The target is a ribbon-helix-helix protein CopG domain-containing protein from Archaea, and the sequence shown may be only one domain of it. The binder is a nanobody, a single antibody domain that usually meets its target through three loops, CDR1, CDR2 and CDR3. Every structure and every binding verdict below is computed, not measured in a laboratory.

Target sequence: MGKTITTRLPDDMVEEIERIAEIEKLDKSSVIRRLLNKAIPEWKLEYSLKLYQDKKVSIGKAAELSSISIWEFMEKLSQHKIPINYNLEDLENDLNLVKNL

Starting binder sequence: QVQLQQSGGGLVQAGGSLRLSCAASGRTDSILMMGWFRQAPGKEREFVGGIFMKVGVATYADSVRGRFTISRDDAKATVYLQMNSLKPEDTAVYYCATLVLRREGDPLYIEQIWGQGTQVTVSS

Residues are numbered sequentially along each chain as shown, not by an antibody scheme.

In the predicted starting complex, the binder leans on two helical stretches of the target and the loop between them. The target's W71 is a central landmark: the binder's M33 in CDR1, F37 and F47 in the framework, and A97 and L99 in CDR3 all rest against it. CDR2 reaches the second helical stretch, where F52 touches the target's I70, L91 and L95, and V55 and V57 also meet L95. CDR3 covers the rest. Its L108 pairs backbone to backbone with the target's I84, Y109 sits over K81, I82 and P83, and I110 nestles among M74, S78 and I84 while its backbone hydrogen-bonds to S78. Nearby, Q112 hydrogen-bonds to E75. The surface is largely greasy, with a few polar partners at its edges.

Each mutant below is compared with the parent sequence, meaning the best design so far.

### Mutant 1: G35L/F52Y

This double mutant changes CDR1 and CDR2 together. G35 only grazes the target's W71, while F52 lies against I70, L91 and L95. The mutations put a bulky leucine where there was no side chain, and add a hydroxyl to an aromatic ring in a greasy spot.

Looking at G35L/F52Y, the predicted binding verdict is strongly unfavorable, and the parent sequence stays as it was. The model finds no placement it trusts for this mutant, so there are no new contacts to read. Added bulk at 35 and added polarity at 52 are both plausible culprits, but the pair cannot separate them.

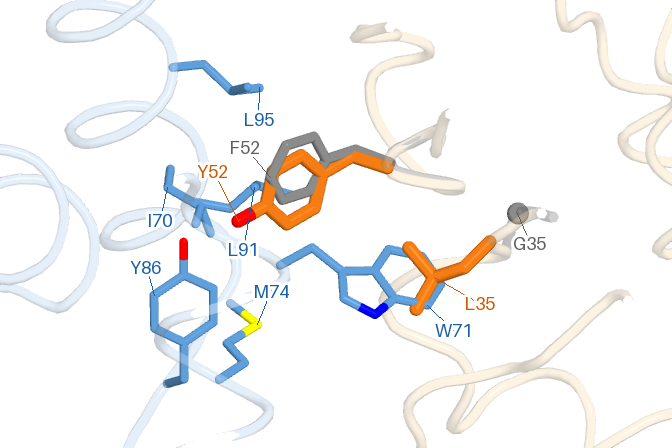
Close-up of G35L/F52Y laid onto the earlier design's pose, with the old side chains gray, the new ones orange and the target's I70, W71, M74, Y86, L91 and L95 blue. In every panel, a dashed line is a polar contact in that particular model; the description keeps to bonds found in a majority of the models.

### Mutant 2: E111V

E111 sits near the end of CDR3, where it makes only slight contact with the target's S78. The mutation swaps a negatively charged side chain for a small greasy one.

Versus the parent sequence, the E111V variant is probably the stronger binder, so V111 is carried forward. Its own contact hardly changes: V111 still just brushes S78. Elsewhere, the binder's V55 now also reaches the target's L91. The contacts explain little of the gain, though losing a charge that had no opposite partner here may help.

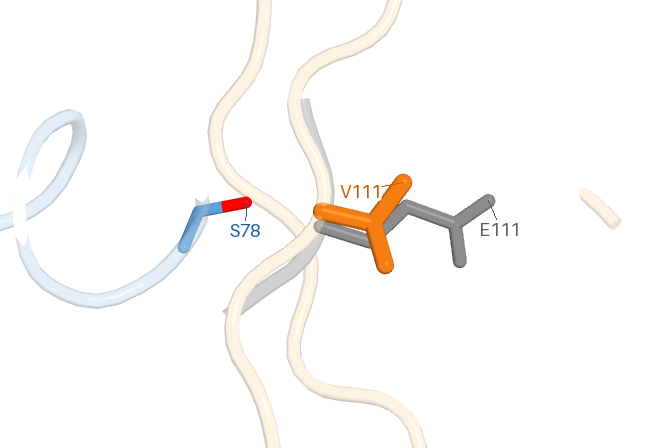
Close-up of E111V beside the target's S78.

### Mutant 3: F52L/L99M

F52 is back at its place against the target's I70, L91 and L95, and L99 in CDR3 touches W71 and M74. Both mutations keep the side chains greasy; the first trades an aromatic ring for a smaller, branched chain, and the second trades a branched chain for a straighter one.

With F52L/L99M applied, binding to the target is presumably reduced, and the parent sequence is kept. L52 now meets only the target's own L101, near the end of its chain. M99 holds W71 and M74 and adds E75, and M33 gains M74, but L32 loses Y86, V55 loses L91 and V57 loses L95. The thinner contact around CDR2 may outweigh the gains, although the pair alone cannot show which mutation is responsible.

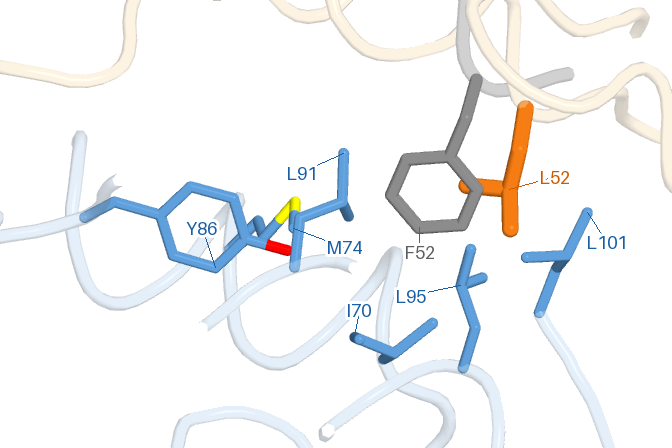
Close-up of F52L, with the target's I70, M74, Y86, L91, L95 and L101.

### Mutant 4: Q112T

Q112, at the end of CDR3, hydrogen-bonds to the target's E75 and rests against it. Threonine is also polar, but shorter.

Binding to the target is what is examined for the Q112T variant, and the predicted result is a loss relative to the parent sequence, which remains Q112. T112 has only a faint contact with E75, and the hydrogen bond is gone. The likely reason is reach: in this pose, the shorter side chain no longer holds on to E75.

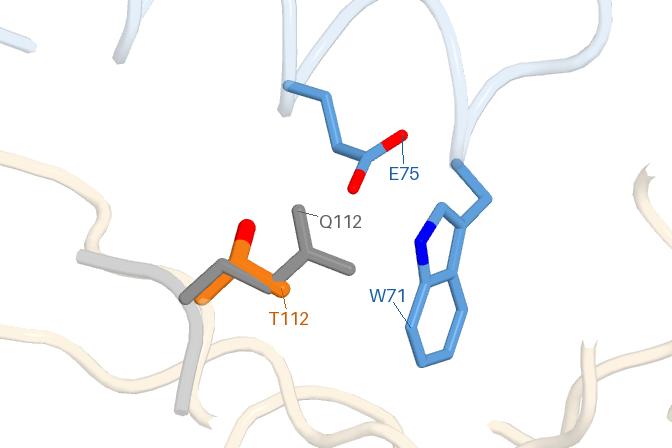
Close-up of Q112T, with the target's W71 and E75.

### Mutant 5: F52L

This mutant tests F52L by itself. As before, the parent's F52 covers the target's I70, L91 and L95.

Of the two, the parent sequence and the F52L variant, the better predicted binder of the target is the parent sequence, so F52 stays. L52 keeps only L95. The rest is a trade: K54 forms a salt bridge with the target's E92, L32 reaches L91 and V55 reaches N96, while L32 loses Y86, V55 loses L91 and V57 loses L95. A leucine is smaller than a phenylalanine, and in this setting it seems to leave part of the greasy surface uncovered.

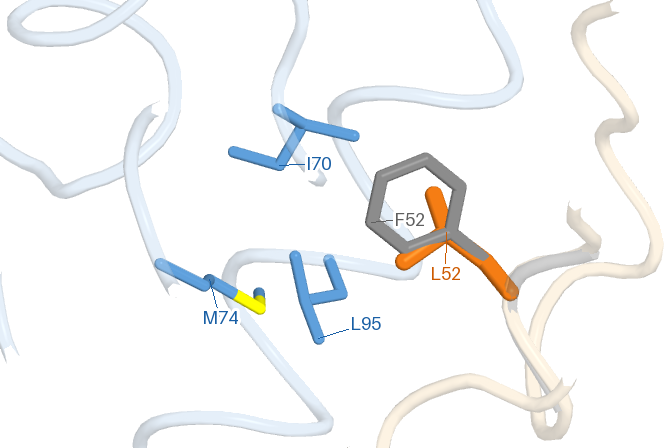
Close-up of F52L, the old binder laid onto the new pose, with the target's I70, M74 and L95.

### Mutant 6: M33G/F52L

Here F52L comes with a second mutation, in CDR1. The parent's M33 lies against the target's W71, and F52 against I70, L91 and L95. Glycine removes the methionine side chain entirely.

Looking at M33G/F52L, the predicted binding verdict is favorable, and both mutations enter the parent sequence. The binder shifts on the target. G33 merely grazes W71, while L52 now rests on I70 and W71. The backbone of M34 hydrogen-bonds to W71, F37 reaches E75 and F47 reaches E72, at the cost of L32's contact with Y86, V55's with L91 and V57's with L95. Removing the bulk at 33 may let the binder settle differently around W71. F52L alone is predicted to weaken binding, but M33G is never tried alone, so the gain belongs to the pair.

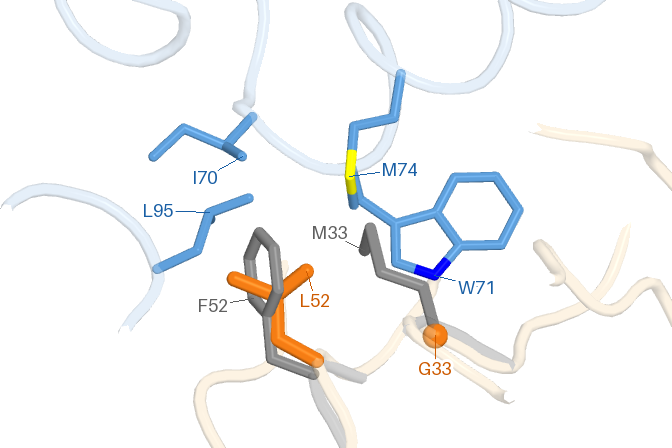
Close-up of M33G/F52L, the old binder laid onto the new pose, with the target's I70, W71, M74 and L95.

### Mutant 7: G33Y/V55D

Both mutations fall on light contacts: G33 skims the target's W71, and V55 in CDR2 skims L95. The first puts a large aromatic side chain in place of none, and the second puts a negative charge in place of a greasy group.

Versus the parent sequence, the G33Y/V55D variant is probably much the weaker binder, and it is set aside. No trustworthy placement emerges, so its contacts cannot be described. Bulk beside W71 and a charge beside L95 both look unsuitable, but nothing here tells their effects apart.

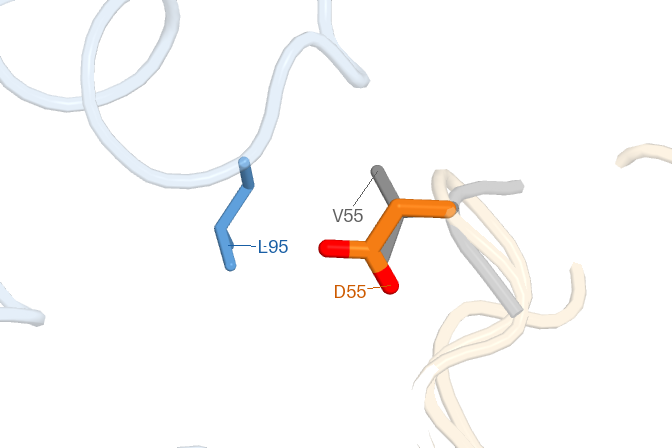
Close-up of V55D laid onto the earlier design's pose, with the target's L95.

### Mutant 8: L108Y

L108 in CDR3 pairs with the target's I84 through the backbones of both residues, and its side chain rests on I84 too. Tyrosine is larger and aromatic, with a hydroxyl at its tip.

With L108Y applied, binding to the target is presumably maintained, and the parent sequence keeps L108. Y108 retains both the backbone pairing and the contact with I84. Pairing through the backbone does not rely on a particular side chain, which may be why the swap is tolerated.

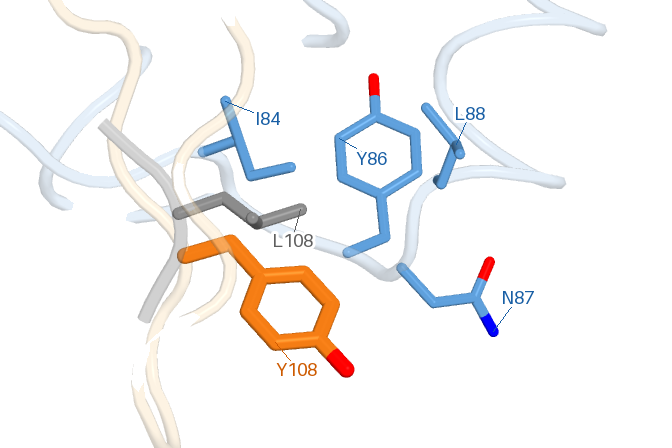
Close-up of L108Y, with the target's I84, Y86, N87 and L88.

### Mutant 9: I110V

I110 sits among the target's M74, S78 and I84, and its backbone hydrogen-bonds to S78. Valine has the same greasy, branched character with one carbon fewer.

Binding to the target is what is examined for the I110V variant, and the predicted result is parity with the parent sequence, which stays unchanged. V110 keeps every one of those contacts, though the neighboring L108 loses its side-chain contact with I84. The two side chains are probably similar enough to do the same job.

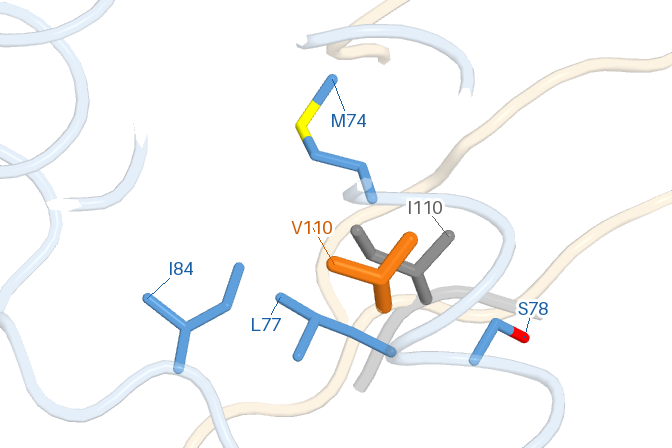
Close-up of I110V, with the target's M74, L77, S78 and I84.

### Mutant 10: Q112T

This mutation returns on a changed background. Since the binder shifted, Q112 no longer holds E75; instead, its backbone hydrogen-bonds to the target's S78.

Of the two, the parent sequence and the Q112T variant, the better predicted binder of the target is the variant, so T112 is carried forward. The backbone bond to S78 remains, and the threonine side chain adds a hydrogen bond to the same serine. L52 also gains L95, and V57 gains K99. A short polar side chain seems to suit S78 in this pose, whereas in the earlier one it gave up the bond to E75.

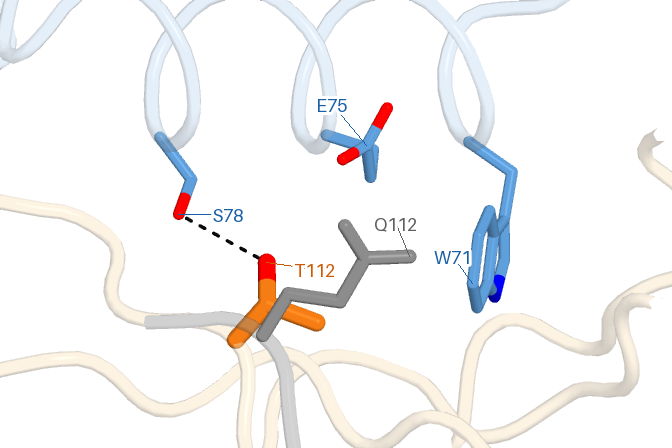
Close-up of Q112T, with the target's W71, E75 and S78.

### Mutant 11: K54R/G56S

Both mutations lie in CDR2. K54 forms a salt bridge with the target's E92, while G56 has no lasting contact with the target. Arginine keeps the positive charge, and serine adds a small polar group.

Looking at K54R/G56S, the predicted binding verdict is neutral, and the parent sequence is retained. R54 keeps the salt bridge and lies more fully against E92, while S56 still touches nothing steadily. V55 gains L95, and L108 loses L88. Keeping the positive charge opposite E92 probably accounts for the tolerance at 54.

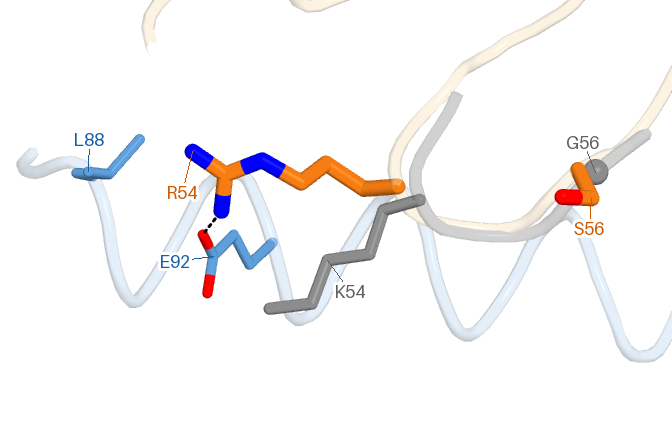
Close-up of K54R/G56S, with the target's L88 and E92.

### Mutant 12: L99M

L99 touches the target's W71, M74 and E75 from CDR3. This mutant tests methionine there without any other change.

Versus the parent sequence, the L99M variant is probably an equally good binder, and L99 stays. M99 meets the same three residues. Both side chains are greasy and of similar size, which likely makes them interchangeable here.

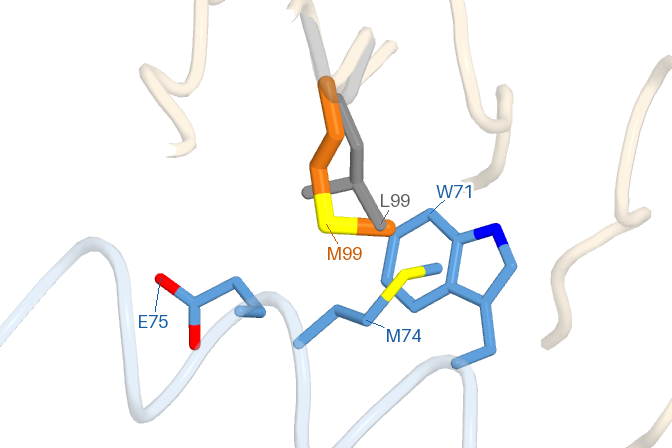
Close-up of L99M, with the target's W71, M74 and E75.

### Mutant 13: G56S/E104D

Neither G56 in CDR2 nor E104 in CDR3 has a steady contact with the target. Serine is a small addition, and aspartate is a shorter side chain with the same negative charge.

With G56S/E104D applied, binding to the target is presumably maintained, and the parent sequence does not change. Both new residues remain free of steady target contacts, although L52 loses L95. Small changes away from the interface would be expected to matter little.

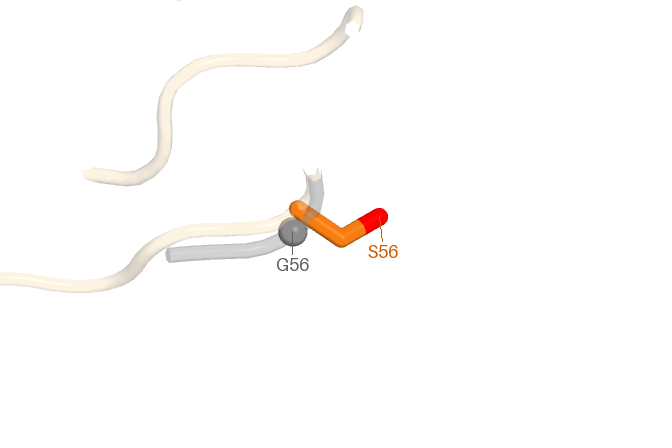
Close-up of G56S, with no target residue close enough to be drawn.

### Mutant 14: G56S

The serine now stands alone, replacing a glycine that makes no steady contact with the target.

Binding to the target is what is examined for the G56S variant, and the predicted result is parity with the parent sequence, which keeps G56. S56 makes no steady contact either, and L52 again loses L95. The position appears to lie too far from the target for this small change to count.

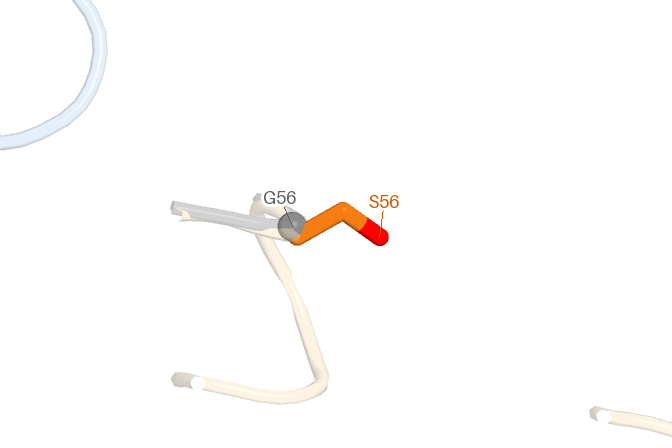
Close-up of G56S alone, with no target residue close enough to be drawn.

### Mutant 15: G50W/L52W

G50 only skims the target's W71, while L52 rests on W71 and L95. The mutations place two large aromatic side chains in CDR2.

Of the two, the parent sequence and the G50W/L52W variant, the better predicted binder of the target is the parent sequence, by a wide margin. Yet the new side chains touch plenty: W50 meets W71, and W52 meets I70, W71, M74 and L95. T112 also reaches E75. What disappears is M34's backbone bond to W71, F37's contact with E75 and F47's with E72. The extra bulk may push the binder out of its favored seat, though the pair does not show which tryptophan matters more.

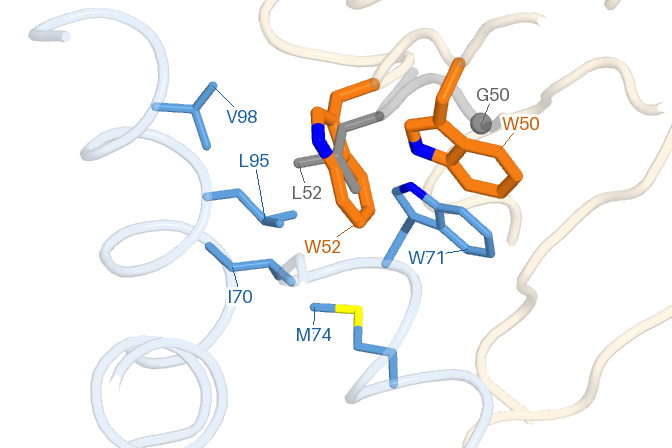
Close-up of G50W/L52W, with the target's I70, W71, M74, L95 and V98.

### Mutant 16: D29E/V57L

D29 in CDR1 has no steady contact with the target, whereas V57 in CDR2 lies against V98 and K99. Glutamate lengthens the acidic side chain, and leucine slightly enlarges the greasy one.

Looking at D29E/V57L, the predicted binding verdict is neutral, and the parent sequence stands. E29 still touches nothing steadily, and L57 loses both of its contacts, but the backbone of V55 gains a hydrogen bond to K99. That new bond may offset the loss.

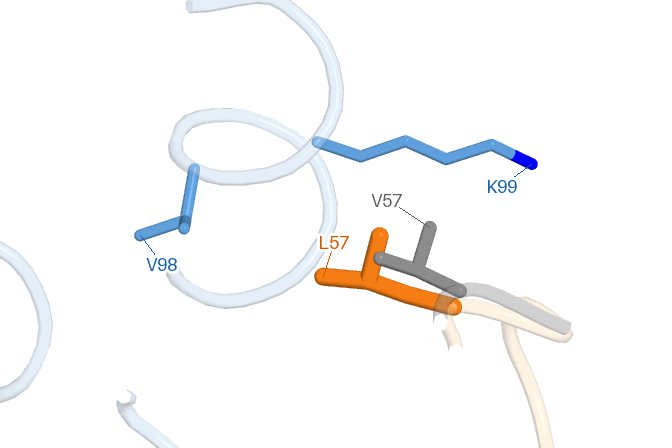
Close-up of V57L, with the target's V98 and K99.

### The final design and what this target wants

The best design overall is the parent sequence with E111V, M33G, F52L and Q112T in place. It is predicted to bind far better than the starting design, with moderate confidence in its interface.

Final binder sequence: QVQLQQSGGGLVQAGGSLRLSCAASGRTDSILGMGWFRQAPGKEREFVGGILMKVGVATYADSVRGRFTISRDDAKATVYLQMNSLKPEDTAVYYCATLVLRREGDPLYIVTIWGQGTQVTVSS

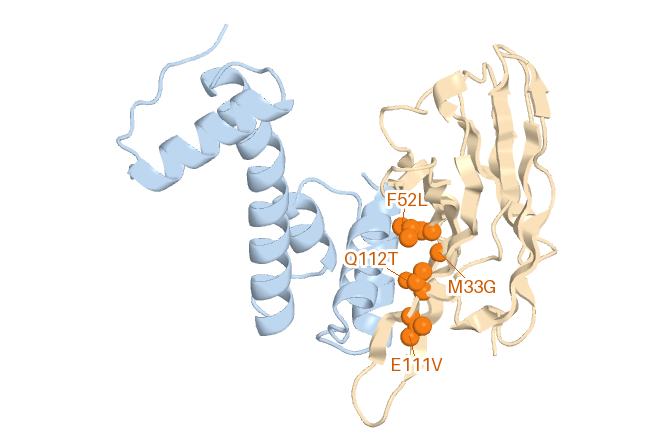
The whole final complex, with the target pale blue, the binder pale orange and the side chains that differ from the start shown as orange spheres.

The predictions favor a binder that builds around the target's W71. Greasy side chains at F37, F47, L52 and L99 gather there, with M34 adding a backbone hydrogen bond. Position 99 accepts leucine or methionine. Position 52 depends on its surroundings: leucine does well only alongside glycine at 33, and mutants with tyrosine or tryptophan there fare badly, though always with a second mutation present.

In CDR3, the predictions favor greasy residues at 108 and 110, over the target's I84 and M74. Tyrosine also serves at 108, and valine at 110. Position 112 wants a polar side chain matched to the pose: glutamine when E75 is in reach, threonine when S78 is. At 111, valine is favored over glutamate, for reasons the contacts leave mostly open.

At the edge of CDR2, a positive charge at 54 suits the target's E92, whether from lysine or arginine. Position 56 tolerates glycine or serine and offers little leverage.

What to avoid is added bulk close to W71, at 33, 35 or 50, and a negative charge at 55, near L95. Those warnings come from double mutants, so each is a suspicion and not an isolated effect. The broader lesson is that a side chain should be judged in its pose: F52L and Q112T are each predicted to hurt in one setting and to belong to an improvement in another, and more contacts do not guarantee better predicted binding.